# A nanobody against a chalcone isomerase domain, side chain by side chain

Let's begin with the starting design, a nanobody modelled with all three CDR loops and part of its framework against a chalcone isomerase domain-containing protein from Alteromonadaceae.

Here is the target: MLNFLSFNAGAQVSPVALQAHFDAPALVGKARLKVIFWDIYDASLIAPQGTFEENKPFALELKYLRDFKGKEIASRSVDEMRDLGMNDEVKLAKWYQEMQDIFPNVKEGEMITGVVDAENVSHFYLNETPLGKVHDKEFSIWFFDIWLSEETSEPEMRRQLLGLVK

And here is the starting nanobody: QLQLVETGGGLVKPGGSLRLSCVVSGFTLSDYLMAWVRQAPGKELEWVSDIGGPEAKKYYADSVKGRFTISTDNAKNTLYLQMSSLKPEDTAVYYCARLNVIASSGKNYWGQGTQVTVSS

The structures, and whether each change helps or hurts binding, are computed predictions that no measurement has confirmed. Numbering runs sequentially along each chain and follows no antibody scheme.

CDR1 lies beside the target's Lys69, Lys71 and Glu72, and CDR2 covers the target loop from Arg66 to Lys69. CDR3 runs along the helix carrying the target's Arg76 and Glu80, then reaches its Ser153 and Glu154. Framework side chains meet the target's hydrophobic Ile36, Phe37 and Trp38.

Each candidate carries one mutation, and we compare it with the parent sequence, meaning the best design so far.

## Around the three loops

We start in CDR3 with K107G. The binder's Lys107 has no lasting contact with the target. Predicted binding stays about the same. Glycine finds no partner either, so there is probably little at stake here.

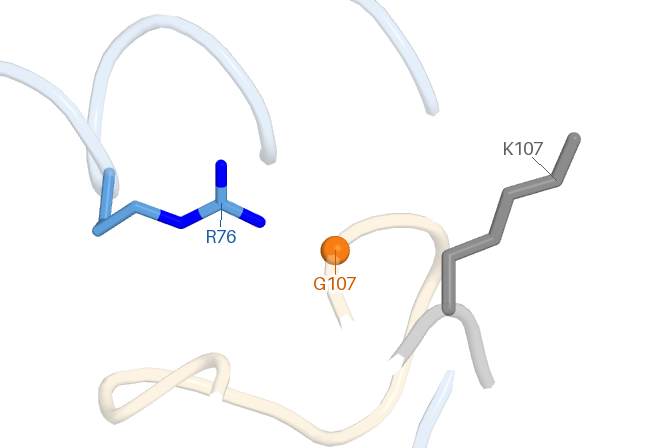
K107G near the target's Arg76, with the old side chain in gray, the new one in orange and target residues in blue. Dashes in these pictures mark polar contacts in a single prediction; the text goes by what most predictions agree on, which may be fewer bonds.

Over in CDR2, G53A adds a methyl group to a glycine that only grazes the target's Asp67, Phe68 and Lys69. This is predicted to diminish binding. Alanine rests against Lys69, but the binder's Ser30 loses its backbone hydrogen bond to that lysine, and its Pro54 comes away from Asp67. Even a methyl group seems enough to shift how the loops sit.

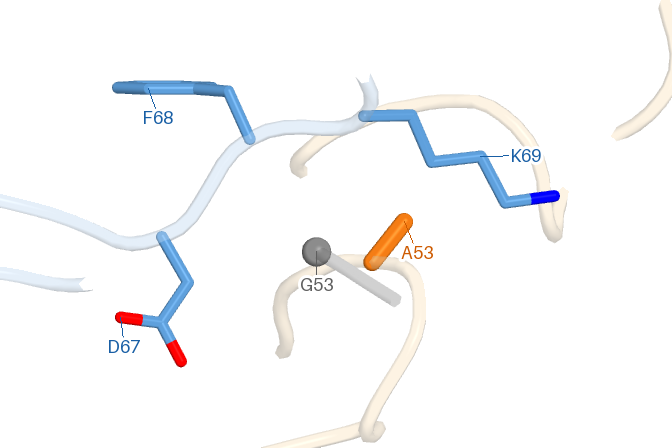
G53A beside the target's Asp67, Phe68 and Lys69.

Now consider S105G in CDR3. The serine hydrogen-bonds to the target's Glu80 and has a backbone hydrogen bond with its Ser153. Expected affinity hardly moves. Glycine just brushes this patch, while the binder's Val101 and Ser104 gain contact with the target's Arg76 and Val35, respectively, perhaps making up the difference.

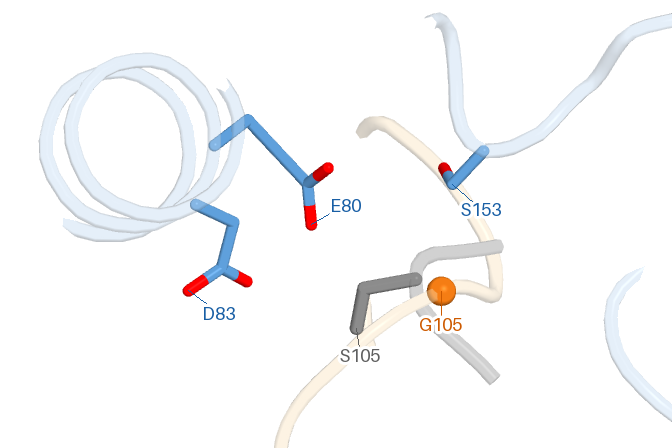
S105G with the target's Glu80, Asp83 and Ser153.

D31K reverses a charge in CDR1, where Asp31 lies against the target's Lys71 and forms a salt bridge with it. The predicted effect is negative. The new lysine merely skims the target's Glu72. Farther off, the binder's Asn100 stops packing against the target's Arg76, and its Ser104 loses a hydrogen bond to Glu154 on the target. The likeliest cause is the loss of an acidic partner for Lys71.

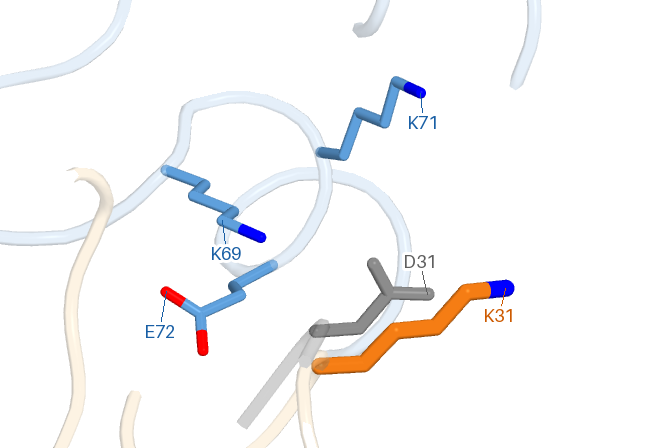
D31K among the target's Lys69, Lys71 and Glu72.

Next door, S30Q lengthens a residue that has a backbone hydrogen bond with the target's Lys69. The prediction is essentially unchanged. Glutamine keeps that bond, which presumably depends little on the side chain.

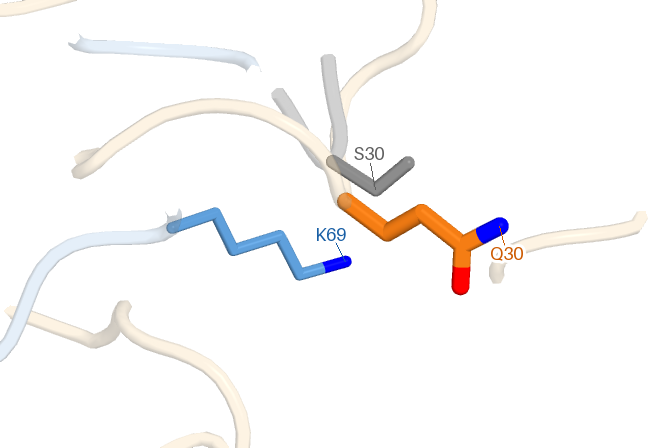
S30Q next to the target's Lys69.

## Beside the target's Arg66 and Glu80

In CDR2, Tyr59 leans on the target's Arg66, and Y59D replaces the ring with an acid. The predicted effect is neutral. Asp59 forms a salt bridge with Arg66, the binder's Leu33 also reaches that arginine, and its Glu55 is no longer close to the like-charged target Asp67. That looks attractive, but the bridge may only repay the lost ring contact and the cost of taking water off the charges.

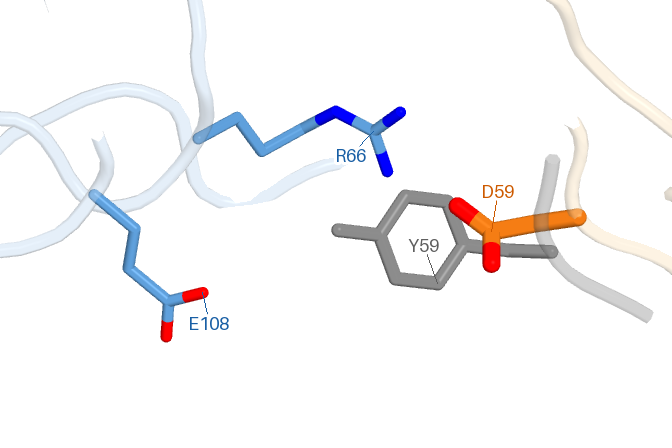
Y59D with the target's Arg66 and Glu108.

What about Y59N, which trades that same ring on Arg66 for an uncharged amide? This candidate comes out about level with the parent sequence. Asparagine hardly reaches the arginine. The binder's Pro54 and Lys57 stop packing against the target's Asp67, but its Glu55 also leaves that acid, and its Val101 meets the target's Arg76. Small gains and losses may cancel.

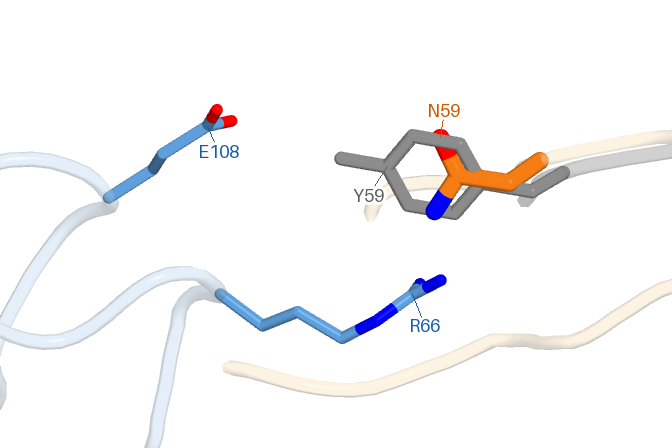
Y59N alongside the target's Arg66 and Glu108.

Back in CDR3, S105Y puts a large ring in place of the serine bonded to the target's Glu80 and Ser153. No real change in affinity is expected. Tyrosine makes no persistent contact, while the binder's Lys107 gains a salt bridge with the target's Asp83. With both glycine and tyrosine tolerated, the serine's bonds appear dispensable.

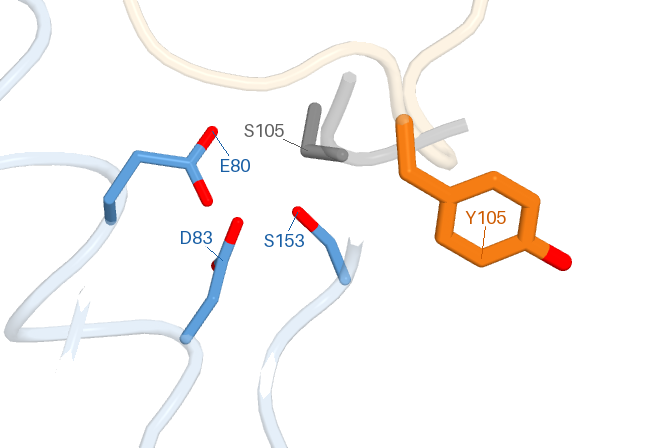
S105Y near the target's Glu80, Asp83 and Ser153.

Y59R replaces the tyrosine resting on the target's Arg66 with a positive charge. Predicted binding holds roughly steady. The two arginines pack together despite their like charges, and the binder's Ser105 loses its hydrogen bond to the target's Glu80. Acid, amide and base all fare alike, suggesting that position 59 contributes little.

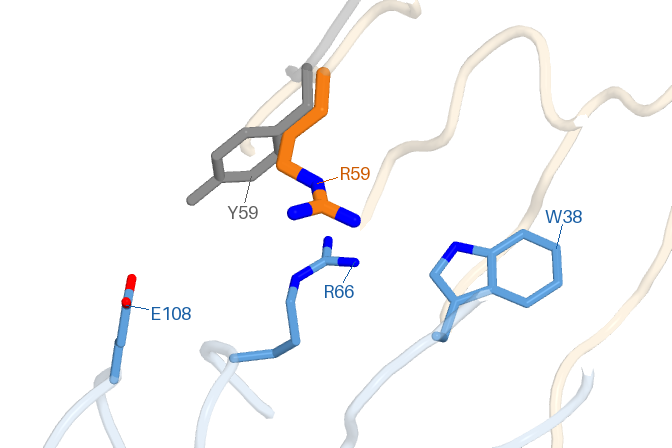
Y59R with the target's Trp38, Arg66 and Glu108.

## Around the target's Phe68

P54R changes a CDR2 proline that nestles against the target's Asp67, Phe68, Lys69 and Asn105. It is expected to reduce affinity sharply. Of those partners, arginine keeps only Asn105, and it presses against the target's positively charged Lys107. In CDR3, Val101 gains contact with the target's Arg76 as Asn100 stops packing there, and Ser104 loses a hydrogen bond to the target's Glu154. Lost fit, charge repulsion and a looser loop could all contribute.

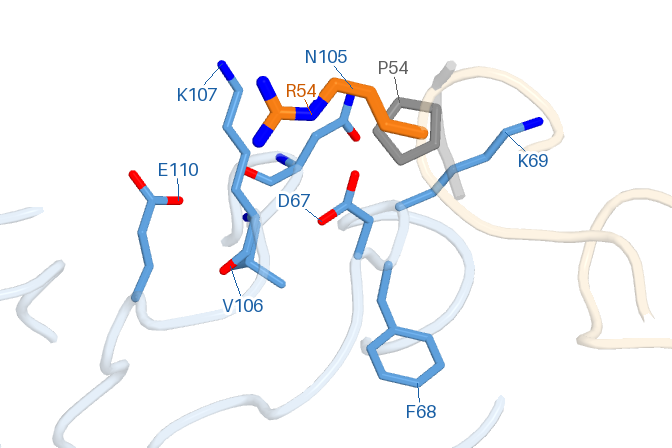
P54R amid target residues including Asp67, Phe68, Lys69, Asn105 and Lys107.

Turn to L33F in CDR1. The binder's Leu33 touches the target's Phe68 and makes a backbone hydrogen bond with its Glu72. The mutation is predicted to boost binding. Phenylalanine keeps both interactions and extends to the target's Trp38 and Arg66, although the binder's Pro54 slips off the target's Asp67. The broader ring probably fills the space between the aromatic side chains more completely. L33F joins the parent sequence.

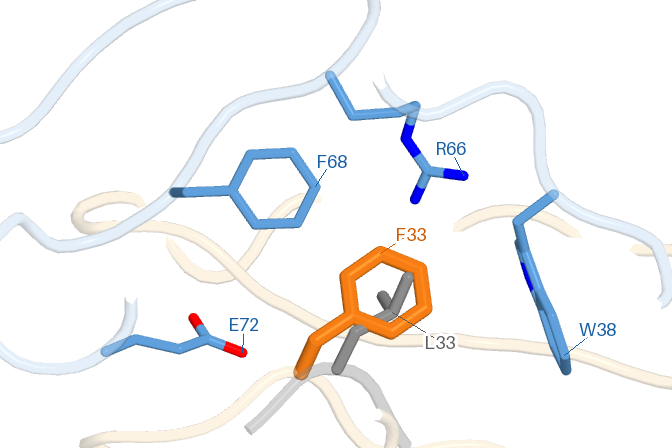
The binder's L33F with the target's Trp38, Arg66, Phe68 and Glu72.

On that background, G52D places an acid at a CDR2 glycine in faint contact with the target's Asp67. Predicted binding falls. Asp52 makes a salt bridge with the target's Arg66, while the binder's Ala103 loses contact with the target's Glu80. These contacts don't readily explain the result; the loop may need glycine, or the acid may sit too near Asp67.

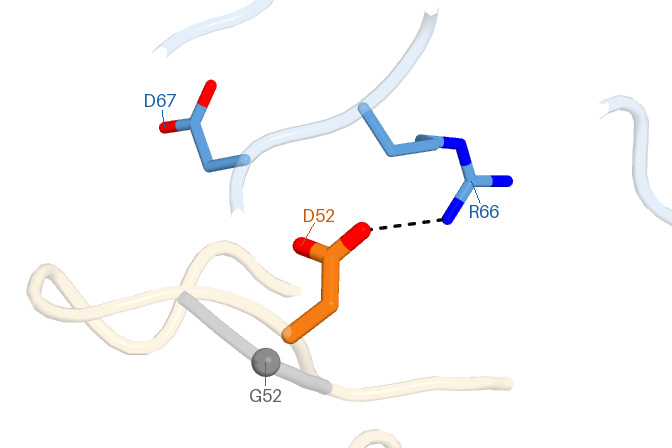
G52D beside the target's Arg66 and Asp67.

V101I adds one carbon to a CDR3 valine lying against the target's Phe68 and Glu72. Here the predicted effect is positive. Isoleucine retains both neighbours and also reaches the target's Ile73, plausibly burying more hydrophobic surface with the same branched shape. The parent sequence now carries L33F+V101I.

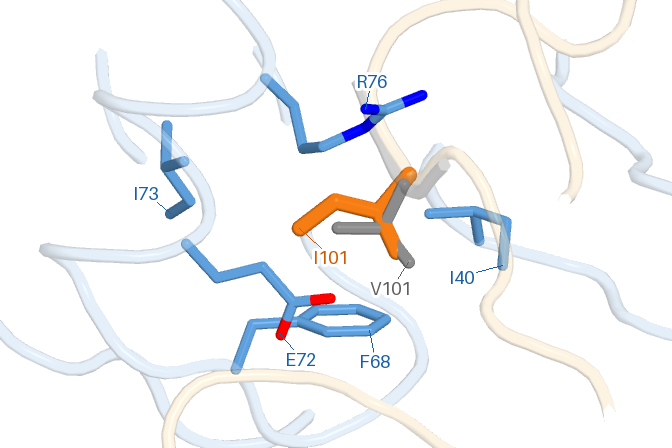
V101I among the target's Ile40, Phe68, Glu72, Ile73 and Arg76.

## Along CDR3 and CDR1

A103S adds a hydroxyl to a binder alanine that now sits against the target's Glu80 and Glu154. Expected affinity is much the same. Serine stays on Glu154 and hydrogen-bonds to the target's Ser153, but leaves Glu80, and the binder's Ile102 loses contact with the target's Ile73. It looks like an even trade, and alanine stays.

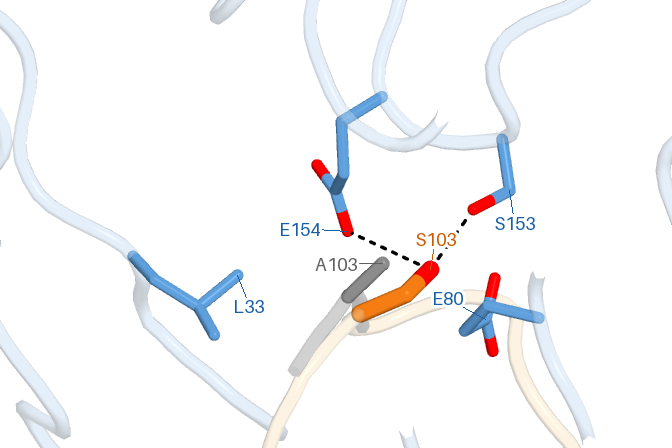
A103S with the target's Leu33, Glu80, Ser153 and Glu154.

S30G strips the side chain from the binder serine whose backbone hydrogen bond goes to the target's Lys69. We see no appreciable predicted effect. The bond survives, as it does with glutamine, so the backbone seems to do the work. The parent sequence is retained.

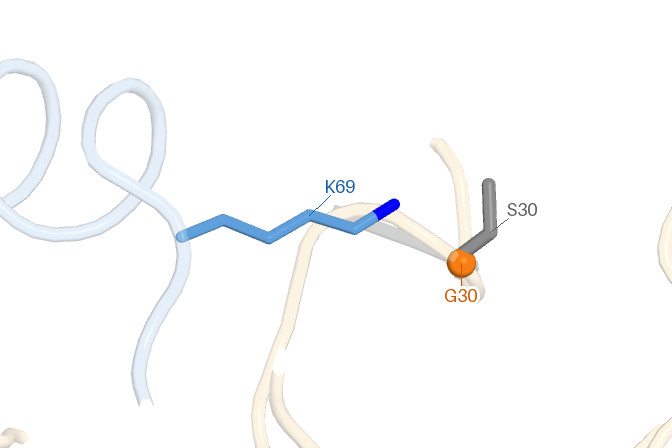
S30G beside the target's Lys69.

L99I moves the branch point of a CDR3 leucine that rests on the target's Trp38. This is expected to enhance affinity. Isoleucine still meets Trp38 and adds the target's Val35. Since the two side chains are isomers, shape is the likely explanation. The mutation is carried forward.

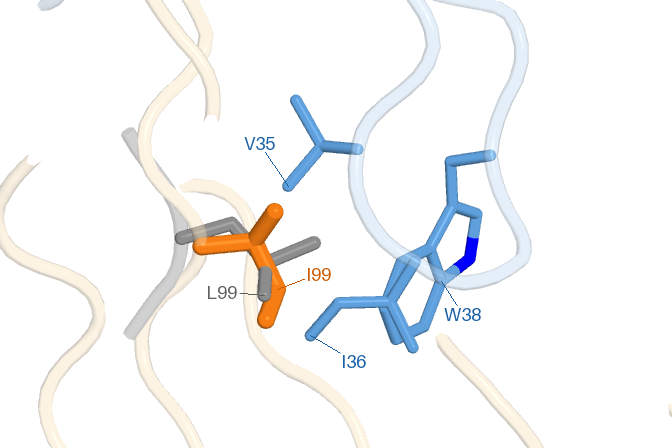
L99I against the target's Val35, Ile36 and Trp38.

## The whole interface

The best design overall is L33F+V101I+L99I. It is predicted to bind far better than the start, and its interface is modelled with confidence.

Here is its sequence: QLQLVETGGGLVKPGGSLRLSCVVSGFTLSDYFMAWVRQAPGKELEWVSDIGGPEAKKYYADSVKGRFTISTDNAKNTLYLQMSSLKPEDTAVYYCARINIIASSGKNYWGQGTQVTVSS

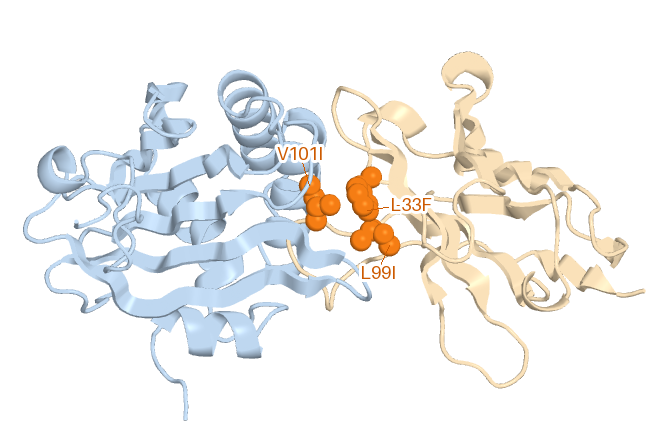
The final complex, with the target in pale blue, the binder in pale orange and the side chains changed by L33F+V101I+L99I as orange spheres.

So what does this target want? The predictions favor closer hydrophobic packing around its Val35, Trp38, Phe68 and Ile73, supplied by an aromatic ring at binder position 33 and isoleucines at 99 and 101. The binder's Val37, Trp47 and Trp110 cover the neighbouring hydrophobic loop, its Ile102 lies on the helix, and its Asp50 pairs with the target's Arg66, though no candidate tests these residues.

The predictions also favor keeping an acid at binder position 31, opposite the target's Lys71, and preserving the compact Gly52, Gly53 and Pro54 stretch of CDR2. They argue against added bulk there, and against positive charges facing the target's lysines, above all at binder position 54. Binder positions 30, 59, 103, 105 and 107 tolerate the substitutions tried. No candidate that adds a salt bridge or hydrogen bond comes out ahead; the predicted gains come from modest hydrophobic changes that keep a residue's existing partners and reach new ones.